# Mutations in a minibinder against a Bacillota single-stranded DNA-binding protein

A tyrosine stands out among the small aliphatic side chains on the strands of this target, a single-stranded DNA-binding protein from Bacillota. A 72-residue helical minibinder lies across those strands. Every structure and binding outcome here is computed, and nothing has been measured.

Target sequence: MNLVAFVGNIVEPPKLRESAMGNKFAVMEINVRRAFPNSEGVYEVDTLAVTLWKGIAQTTSEVAQKGDTVAVKGRIQSHTFEGNDGQQHRSYDIIAEYVSLIQKEGQS

Starting binder: SPAQDAEDDEVFKRYWLKAVRLMKEELRAGGSPTVLAERLIREFSKEIKSPTVFRAMRALLIELGRTAEANQ

Folding the sequences together gives this model.
């Protein structure tokens, strides 16, 4: 099972782009509050980049706004690339499979 | 197995879609997201046969309820 899921608030409206293959995509950053406080009682926030493809990218870019609460279900994928130093680097992408807008900012 | 993974993923998606829809309705009605999440955990514990899928769903329902409550 490869499953990632989280709930958070959109940093900025995702911008729809087109890949070299002609596929629509976007990268959406989401602020996700940690489940447990630190030693000072503060719930830290992680900013997670989520890759959206095709219909998910199209629909999400049309409706998503800064501060909106969104739920994401997806998967994590690795990729390896060669850096400017000639060394191999590993990076991870969160790929959305389902994105749901839970609540608009300023609405309760 | 690949067949079991595909079945588990389909079950997870189905219950996640239901949970999200009901949470949106609850928020529009001014209800309690955490109370709804607790009710859905109890309901889904009776319906989801896979312990692996149910445990993942339970954890996410807790987070969904808590995050939605905090954003009110």
């Amino acid at each position: 099972m490869n499953l990632v899921a989280f709930v958070g608030n959109i940093v900025e409206p995702p911008k729809l782009r087109e890949s070299a293959m002609g596929n629509k995509f976007a990268v959406m950053e989401i602020n996700v509050r940690r489940a447990f406080p630190n030693s000072e009682g503060v719930y830290e926030v992680d900013t997670l980049a989520v890759t959206l493809w095709k219909g998910i990218a199209q629909t999400t870019s049309e409706v998503a706004q800064k501060g909106d609460t969104v739920a994401v279900k997806g998967r994590i994928q690795s990729h390896t690339f060669e850096g400017n130093d000639g060394q191999q680097h590993r990076s991870y992408d969160i790929i959305a499979e389902y994105v749901s807008l839970i609540q608009k900012e300023g609405q309760s | 197995s690949p067949a079991q993974d595909a079945e588990d993923d389909e079950v997870f998606k189905r219950y996640w879609l239901k949970a999200v829809r009901l949470m949106k309705e609850e928020l529009r009605a001014g209800g309690s997201p955490t109370v709804l999440a607790e009710r859905l955990i109890r309901e889904f514990s009776k319906e989801i046969k896979s312990p692996t899928v149910f445990r993942a769903m339970r954890a996410l329902l807790i987070e969904l309820g808590r995050t939605a409550e905090a954003n009110q």

That tyrosine is target Y98. Binder helix 1 meets it through W16 and L17, while binder D9 forms a salt bridge with target K73. Helix 3 covers target A5 and V7 and hydrogen-bonds to target T69. All mutations are in the binder. Each variant is made from, and compared with, the reference, meaning the best design so far.

## T52S

T52S is predicted to be tolerated, and the starting design remains the reference. The threonine, in helix 3, rests against target M1, whereas serine lacks its methyl group and only grazes it. Binder W16 gains target V72 and K73, and binder L60 loses target A5. The contact with M1 appears dispensable here.

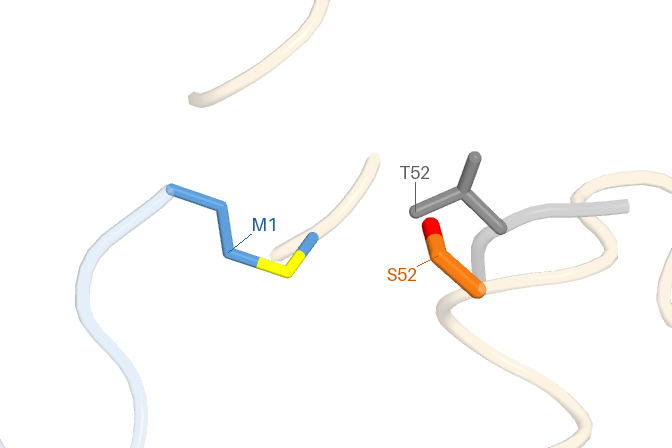
T52S beside target M1, with the old side chain in gray, the new one in orange and the target in blue. Dashes in these pictures mark polar contacts in a single prediction; some don't hold up in repeat predictions, and the text doesn't count them.

## L27D

With L27D, the design is less likely to bind, by the model, and the mutation is dropped. This helix 1 leucine only brushes target I102, Q103 and S108, yet the variant cannot be placed reliably on the target. Aspartate may be costly beside the nonpolar I102, or it may unsettle the binder's own helix.

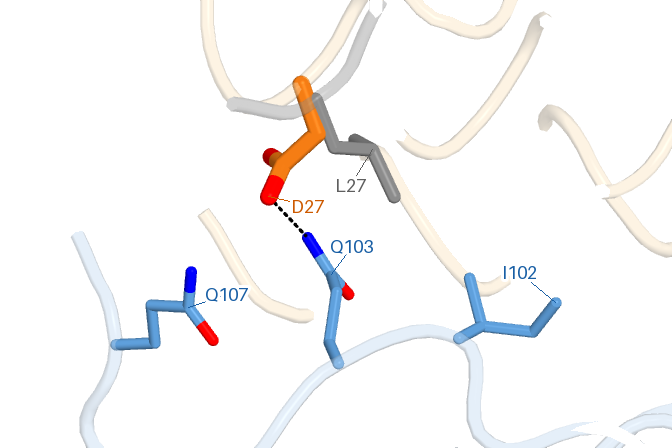
L27D near target I102, Q103 and Q107.

## L27Y and R66E

Together, L27Y and R66E are predicted to be damaging, and neither is kept. Both original residues are peripheral, the leucine near target I102 and the helix 3 arginine near target R34 and A35. No dependable complex emerges, so the effects of the larger ring and the charge reversal cannot be separated.

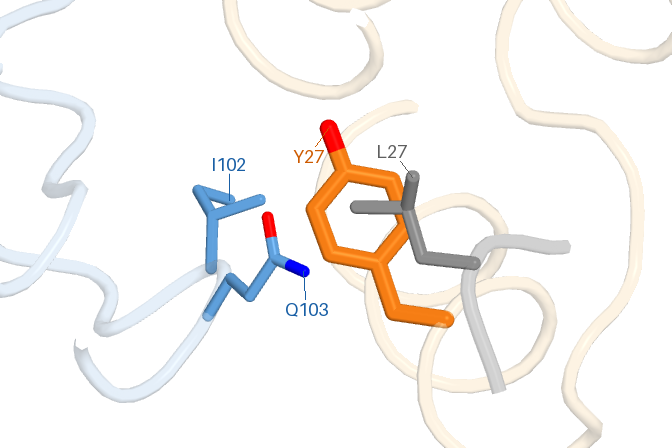
L27Y near target I102 and Q103.

## W16L and E63W

The variant with W16L and E63W is less likely to bind, by the model, so the reference stands. Binder W16 lies against target A71 and Y98, while E63, in helix 3, hardly reaches target A35. After the mutations, the binding arrangement is uncertain. Leucine plausibly covers too little of the strands, although the new tryptophan could also interfere.

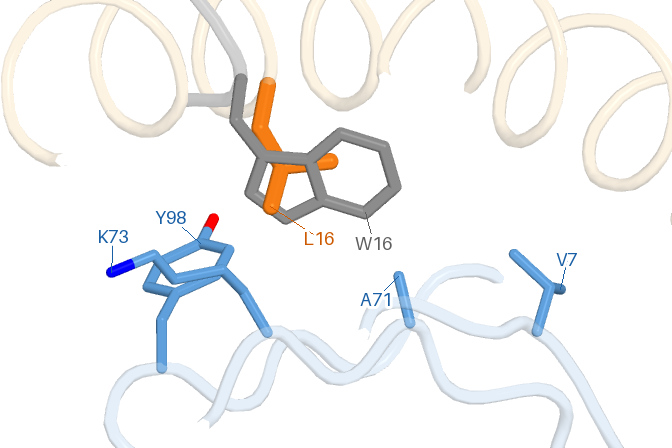
W16L among target V7, A71, K73 and Y98.

## D8L

D8L leaves the design about as likely to bind, by the model, and is not carried forward. The helix 1 aspartate leans on target M1, but leucine, despite being hydrophobic, makes only glancing contact. Elsewhere, binder F12 gains target A5, and binder W16 trades target Y98 for V7, with no net benefit.

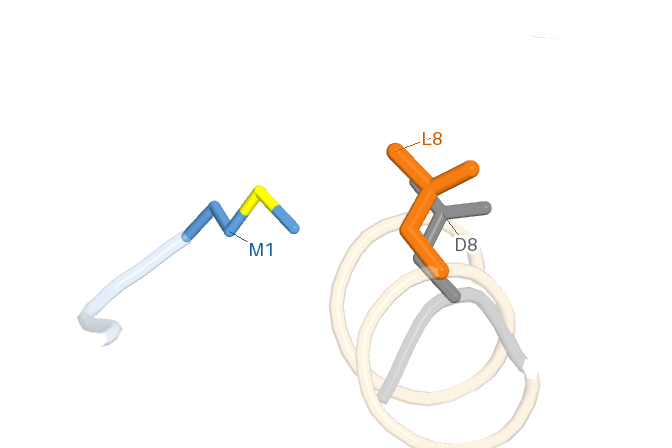
D8L next to target M1.

## F12D

F12D is predicted to be damaging and is discarded. The phenylalanine projects from helix 1 onto target L3 and K73, and without it the binder has no well-defined placement. Aspartate could in principle pair with the lysine, but the position seems to need a broad nonpolar surface against the leucine and the lysine's carbon chain.

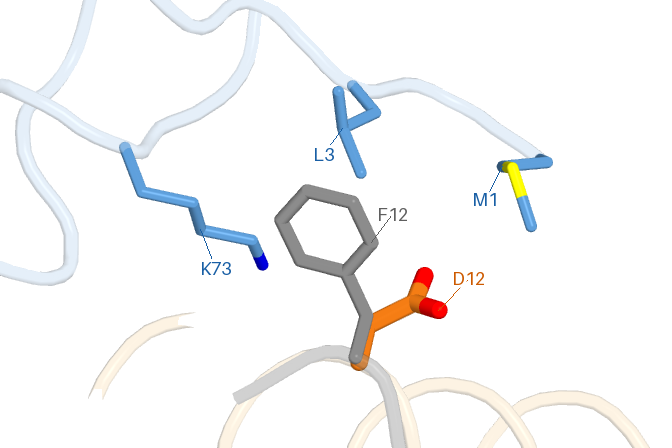
F12D, laid onto the reference's pose, with target M1, L3 and K73.

## K13T and E63A

Combining K13T with E63A is predicted to be strongly advantageous, and this variant becomes the reference. Binder K13, in helix 1, has no lasting target contact, whereas threonine hydrogen-bonds to target K73 and sits against Y98. The swap may also relieve repulsion between the two lysines. Alanine at 63 gives up a faint contact with target A35. Meanwhile, binder F12 gains target A5, and binder W16 gains target V72 and K73. The contacts point toward the threonine, but neither mutation is tested alone.

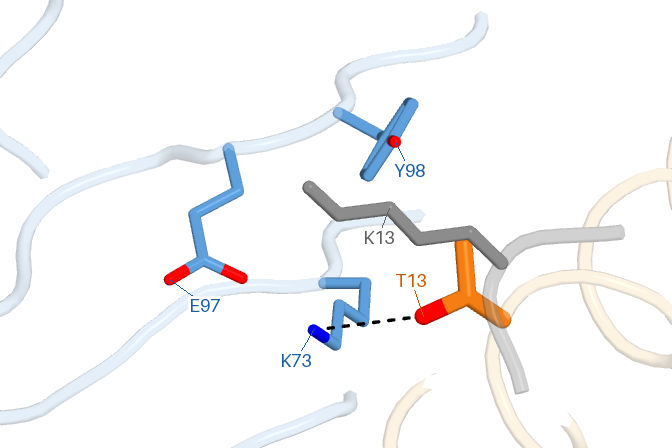
K13T with target K73, E97 and Y98.

## F12I

F12I makes binding less likely, by the model, and phenylalanine stays. Its ring spans target L3, A5 and K73, while isoleucine reaches only M1 and L3. Binder W16 also shifts, gaining target A5 but losing A71, V72 and Y98. Hydrophobicity alone seems insufficient, perhaps because the flat ring helps seat the neighboring tryptophan.

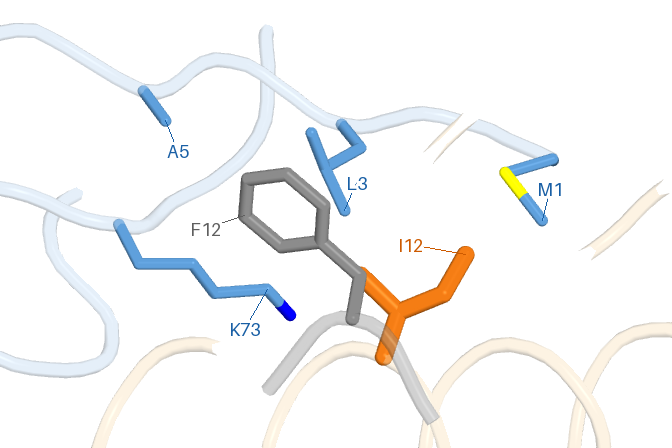
F12I with target M1, L3, A5 and K73.

## T34V

With T34V, the design is far more likely to bind, by the model, and the mutation joins the reference. Neither side chain at this helix 2 position has a steady target contact, so direct contacts do not explain the gain. Valine may alter how the binder's helices fit together, since binder W16 now reaches target V99 and binder V20 reaches target S100.

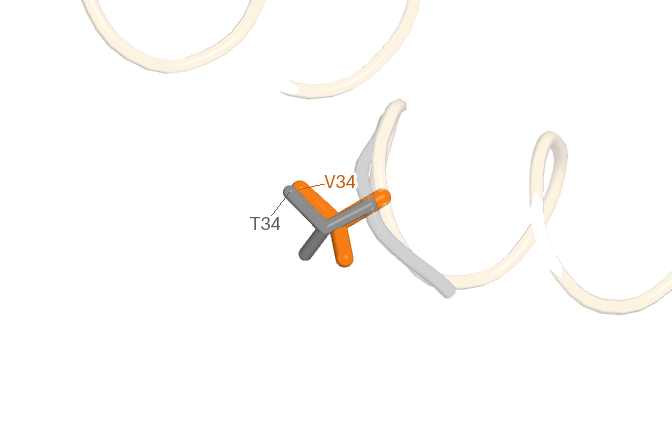
T34V, with no target residue close enough to be drawn.

## T67S

T67S is predicted to be severely damaging and is not kept. The helix 3 threonine fits against target V7 and G8, while serine holds only V7. Binder W16 also moves onto target V7 and away from V72, Y98 and V99. The threonine's methyl group may fill space beside the glycine and so help position the whole binder.

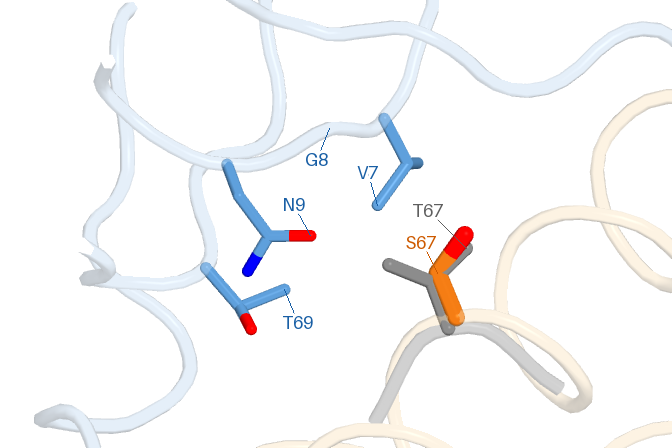
T67S with target V7, G8, N9 and T69.

## F12W and N71F

Pairing F12W with N71F leaves the design much less likely to bind, by the model, and both are dropped. Tryptophan at 12 keeps target L3, A5 and K73, although binder W16 loses target V72 and Y98. In helix 3, phenylalanine replaces the asparagine's hydrogen bond to target T69 with packing against N9. Crowding at 12, the lost bond, or both could be responsible.

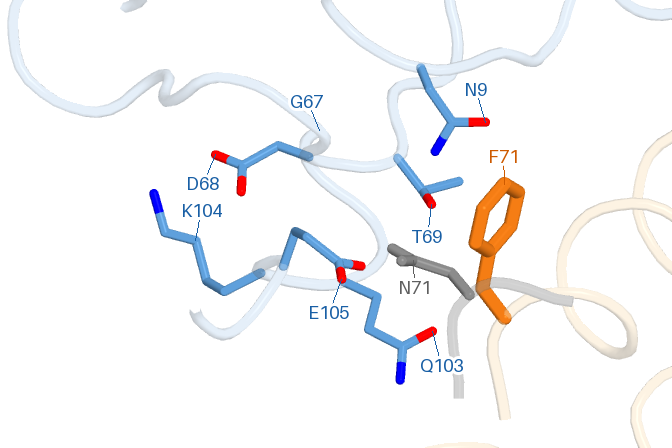
N71F near target N9, T69 and Q103.

## N71A and Q72L

N71A with Q72L is predicted to be highly damaging, leaving the reference unchanged. Alanine's side chain cannot hydrogen-bond to target T69 and scarcely reaches it. At the binder's tail, glutamine rests on target S108, whereas leucine just skims Q103. Both variants that replace N71 fare badly, which suggests that its bond matters, though each carries a second mutation.

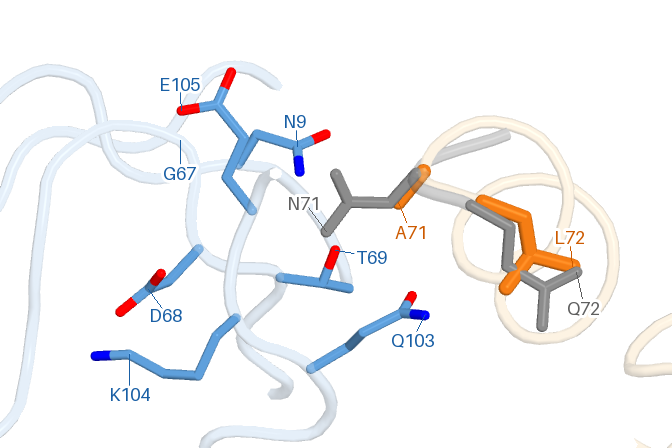
N71A and Q72L near target N9, T69 and Q103.

## L60F

L60F is predicted to be advantageous and enters the reference. The helix 3 leucine only lightly touches target A5 and V7, but phenylalanine settles against A5 and A71. These small alanines probably leave a shallow hollow that the ring fills more completely. The gain comes despite binder D9 losing contact with target L3.

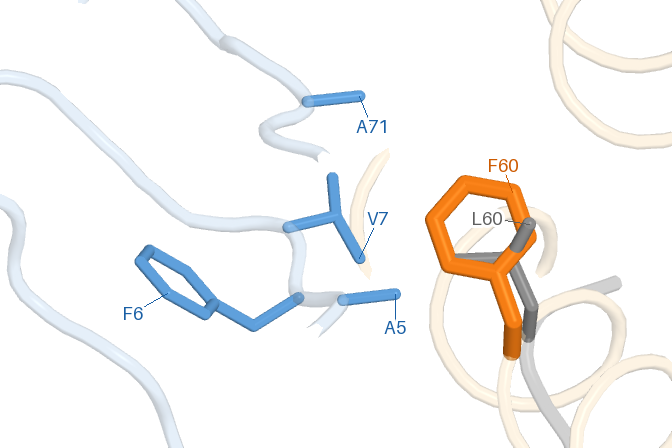
L60F with target A5, F6, V7 and A71.

## T13N and V20I

By the model, the variant carrying T13N and V20I is less likely to bind, and it is set aside. Asparagine preserves the hydrogen bond to target K73 and the contact with Y98. Farther along helix 1, valine touches target S100 and I102, but isoleucine keeps only I102, and binder K24 loses its hydrogen bond to target S100. That disturbance hints at excess bulk at 20, without clearing the asparagine.

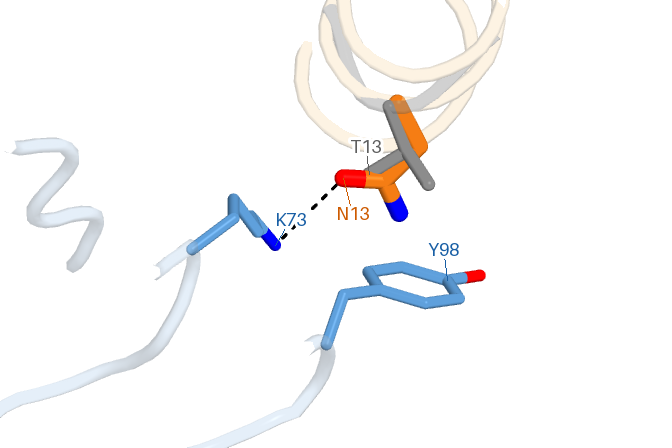
T13N with target K73 and Y98.

## F60Y

Adding a hydroxyl through F60Y is predicted to be damaging, so phenylalanine is retained. The ring keeps target A5 but exchanges A71 for F6. Binder V20 and K24 both lose target S100, and binder L64 loses target I102. A new hydrogen bond from binder N71 to target N9 does not compensate. The polar tip probably suits this nonpolar patch poorly.

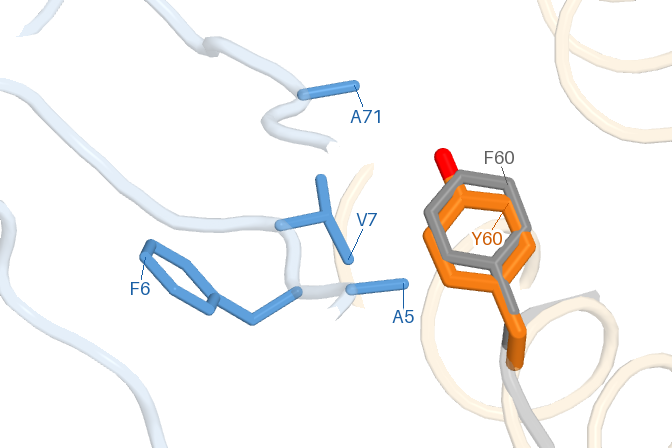
F60Y with target A5, F6, V7 and A71.

## Q72T

Q72T is predicted to be tolerated, with no gain to displace the reference. The terminal glutamine lies loosely by target Q103 and S108, and threonine just as loosely by Q103 and Q107. Binder L27 picks up target I102. Such light contact with a target loop probably places few demands on the side chain.

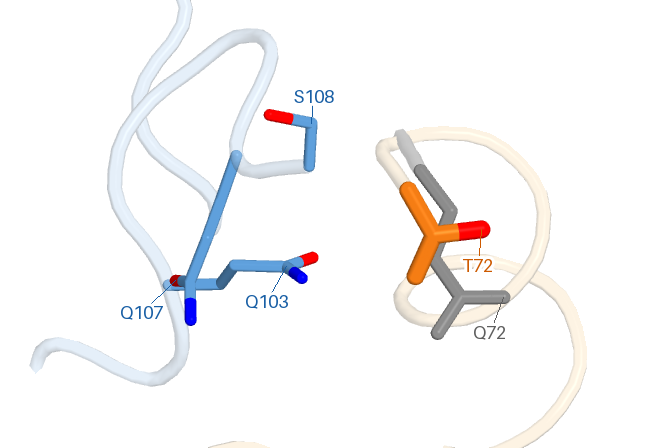
Q72T near target Q103, Q107 and S108.

## L17M and F60Y

L17M and F60Y together make binding less likely, by the model, and are not adopted. Methionine lies against target Y98 as the helix 1 leucine does. Tyrosine again exchanges target A71 for F6, with the same losses at target S100 and I102 as F60Y alone. The tyrosine therefore probably explains the result, and methionine offers no rescue.

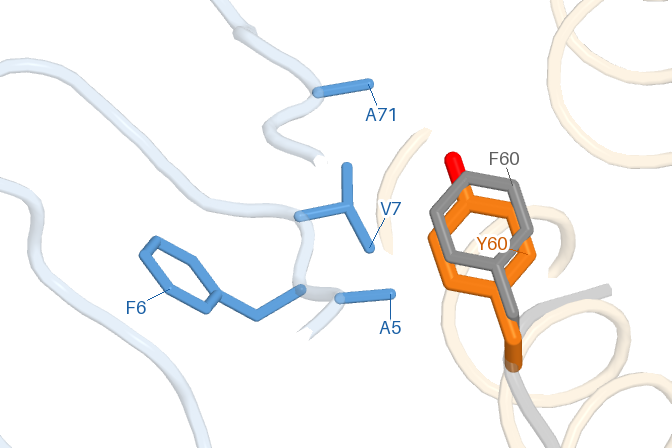
F60Y among target A5, F6, V7 and A71.

## K24F and L27F

The double mutation K24F and L27F is predicted to be very damaging, and the reference holds. The helix 1 lysine hydrogen-bonds to target S100 and rests on I102. Phenylalanine keeps I102 and adds L101, but forfeits the bond. The ring at 27 extends the leucine's contact with target Q103 to Q107 and S108, while binder T67 loses target G8. Extra contact at the rim apparently cannot repay these losses, though the mutations' separate effects are unknown.

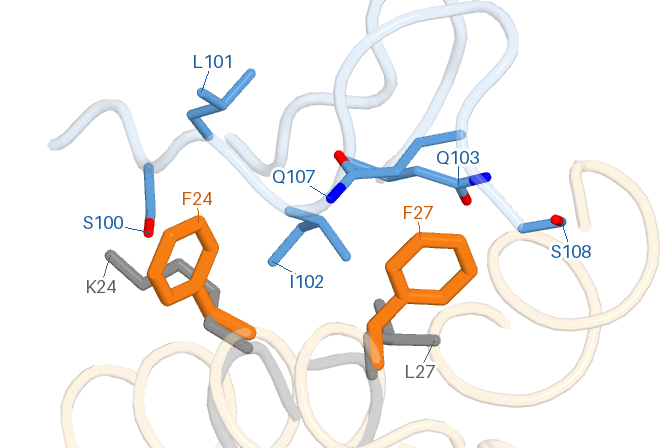
K24F and L27F with target S100, L101, I102, Q103, Q107 and S108.

## K13T, T34V, L60F and E63A together

The best design overall is the reference established by L60F, which also carries K13T, T34V and E63A. It is far more likely to bind than the start, by the model, and its interface is predicted with confidence.

Final binder: SPAQDAEDDEVFTRYWLKAVRLMKEELRAGGSPVVLAERLIREFSKEIKSPTVFRAMRAFLIALGRTAEANQ

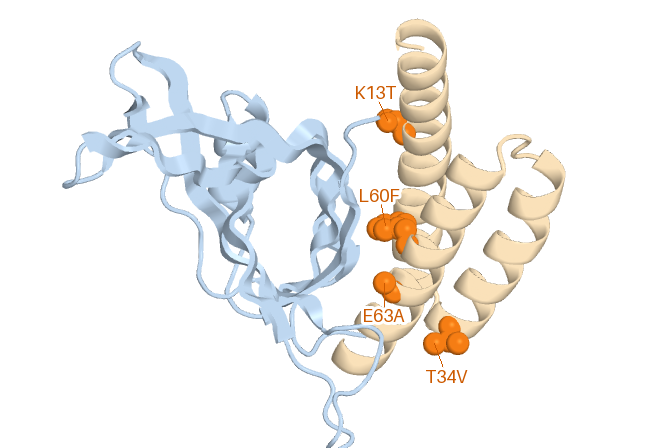
The whole final complex, with the target in pale blue, the binder in pale orange and the side chains of K13T, T34V, L60F and E63A as orange spheres.

## What this target wants from a binder

The predictions favor a closely fitted aromatic center. Binder F12 covers target L3, A5 and K73, binder W16 spans target A71, V72, K73 and Y98, and binder F60 lies over target A5 and A71. Aliphatic binder residues L17, V20 and L64 extend this cover across target Y98, I102 and V7.

Around that center, the favored design has well-placed polar groups: D9 and T13 for target K73, K24 for target S100, and N71 for target T69. Evidence for these comes from modelled contacts and paired mutations. Single mutations support threonine over serine at binder position 67, against target V7 and G8, and valine over threonine at 34, away from the interface. Binder positions 8, 52 and 72 tolerate the single changes tried.

The predictions disfavor aspartate or isoleucine at binder position 12, aspartate at 27 and tyrosine at 60. They also argue against trading the hydrogen bonds at 24 and 71 for nonpolar contact.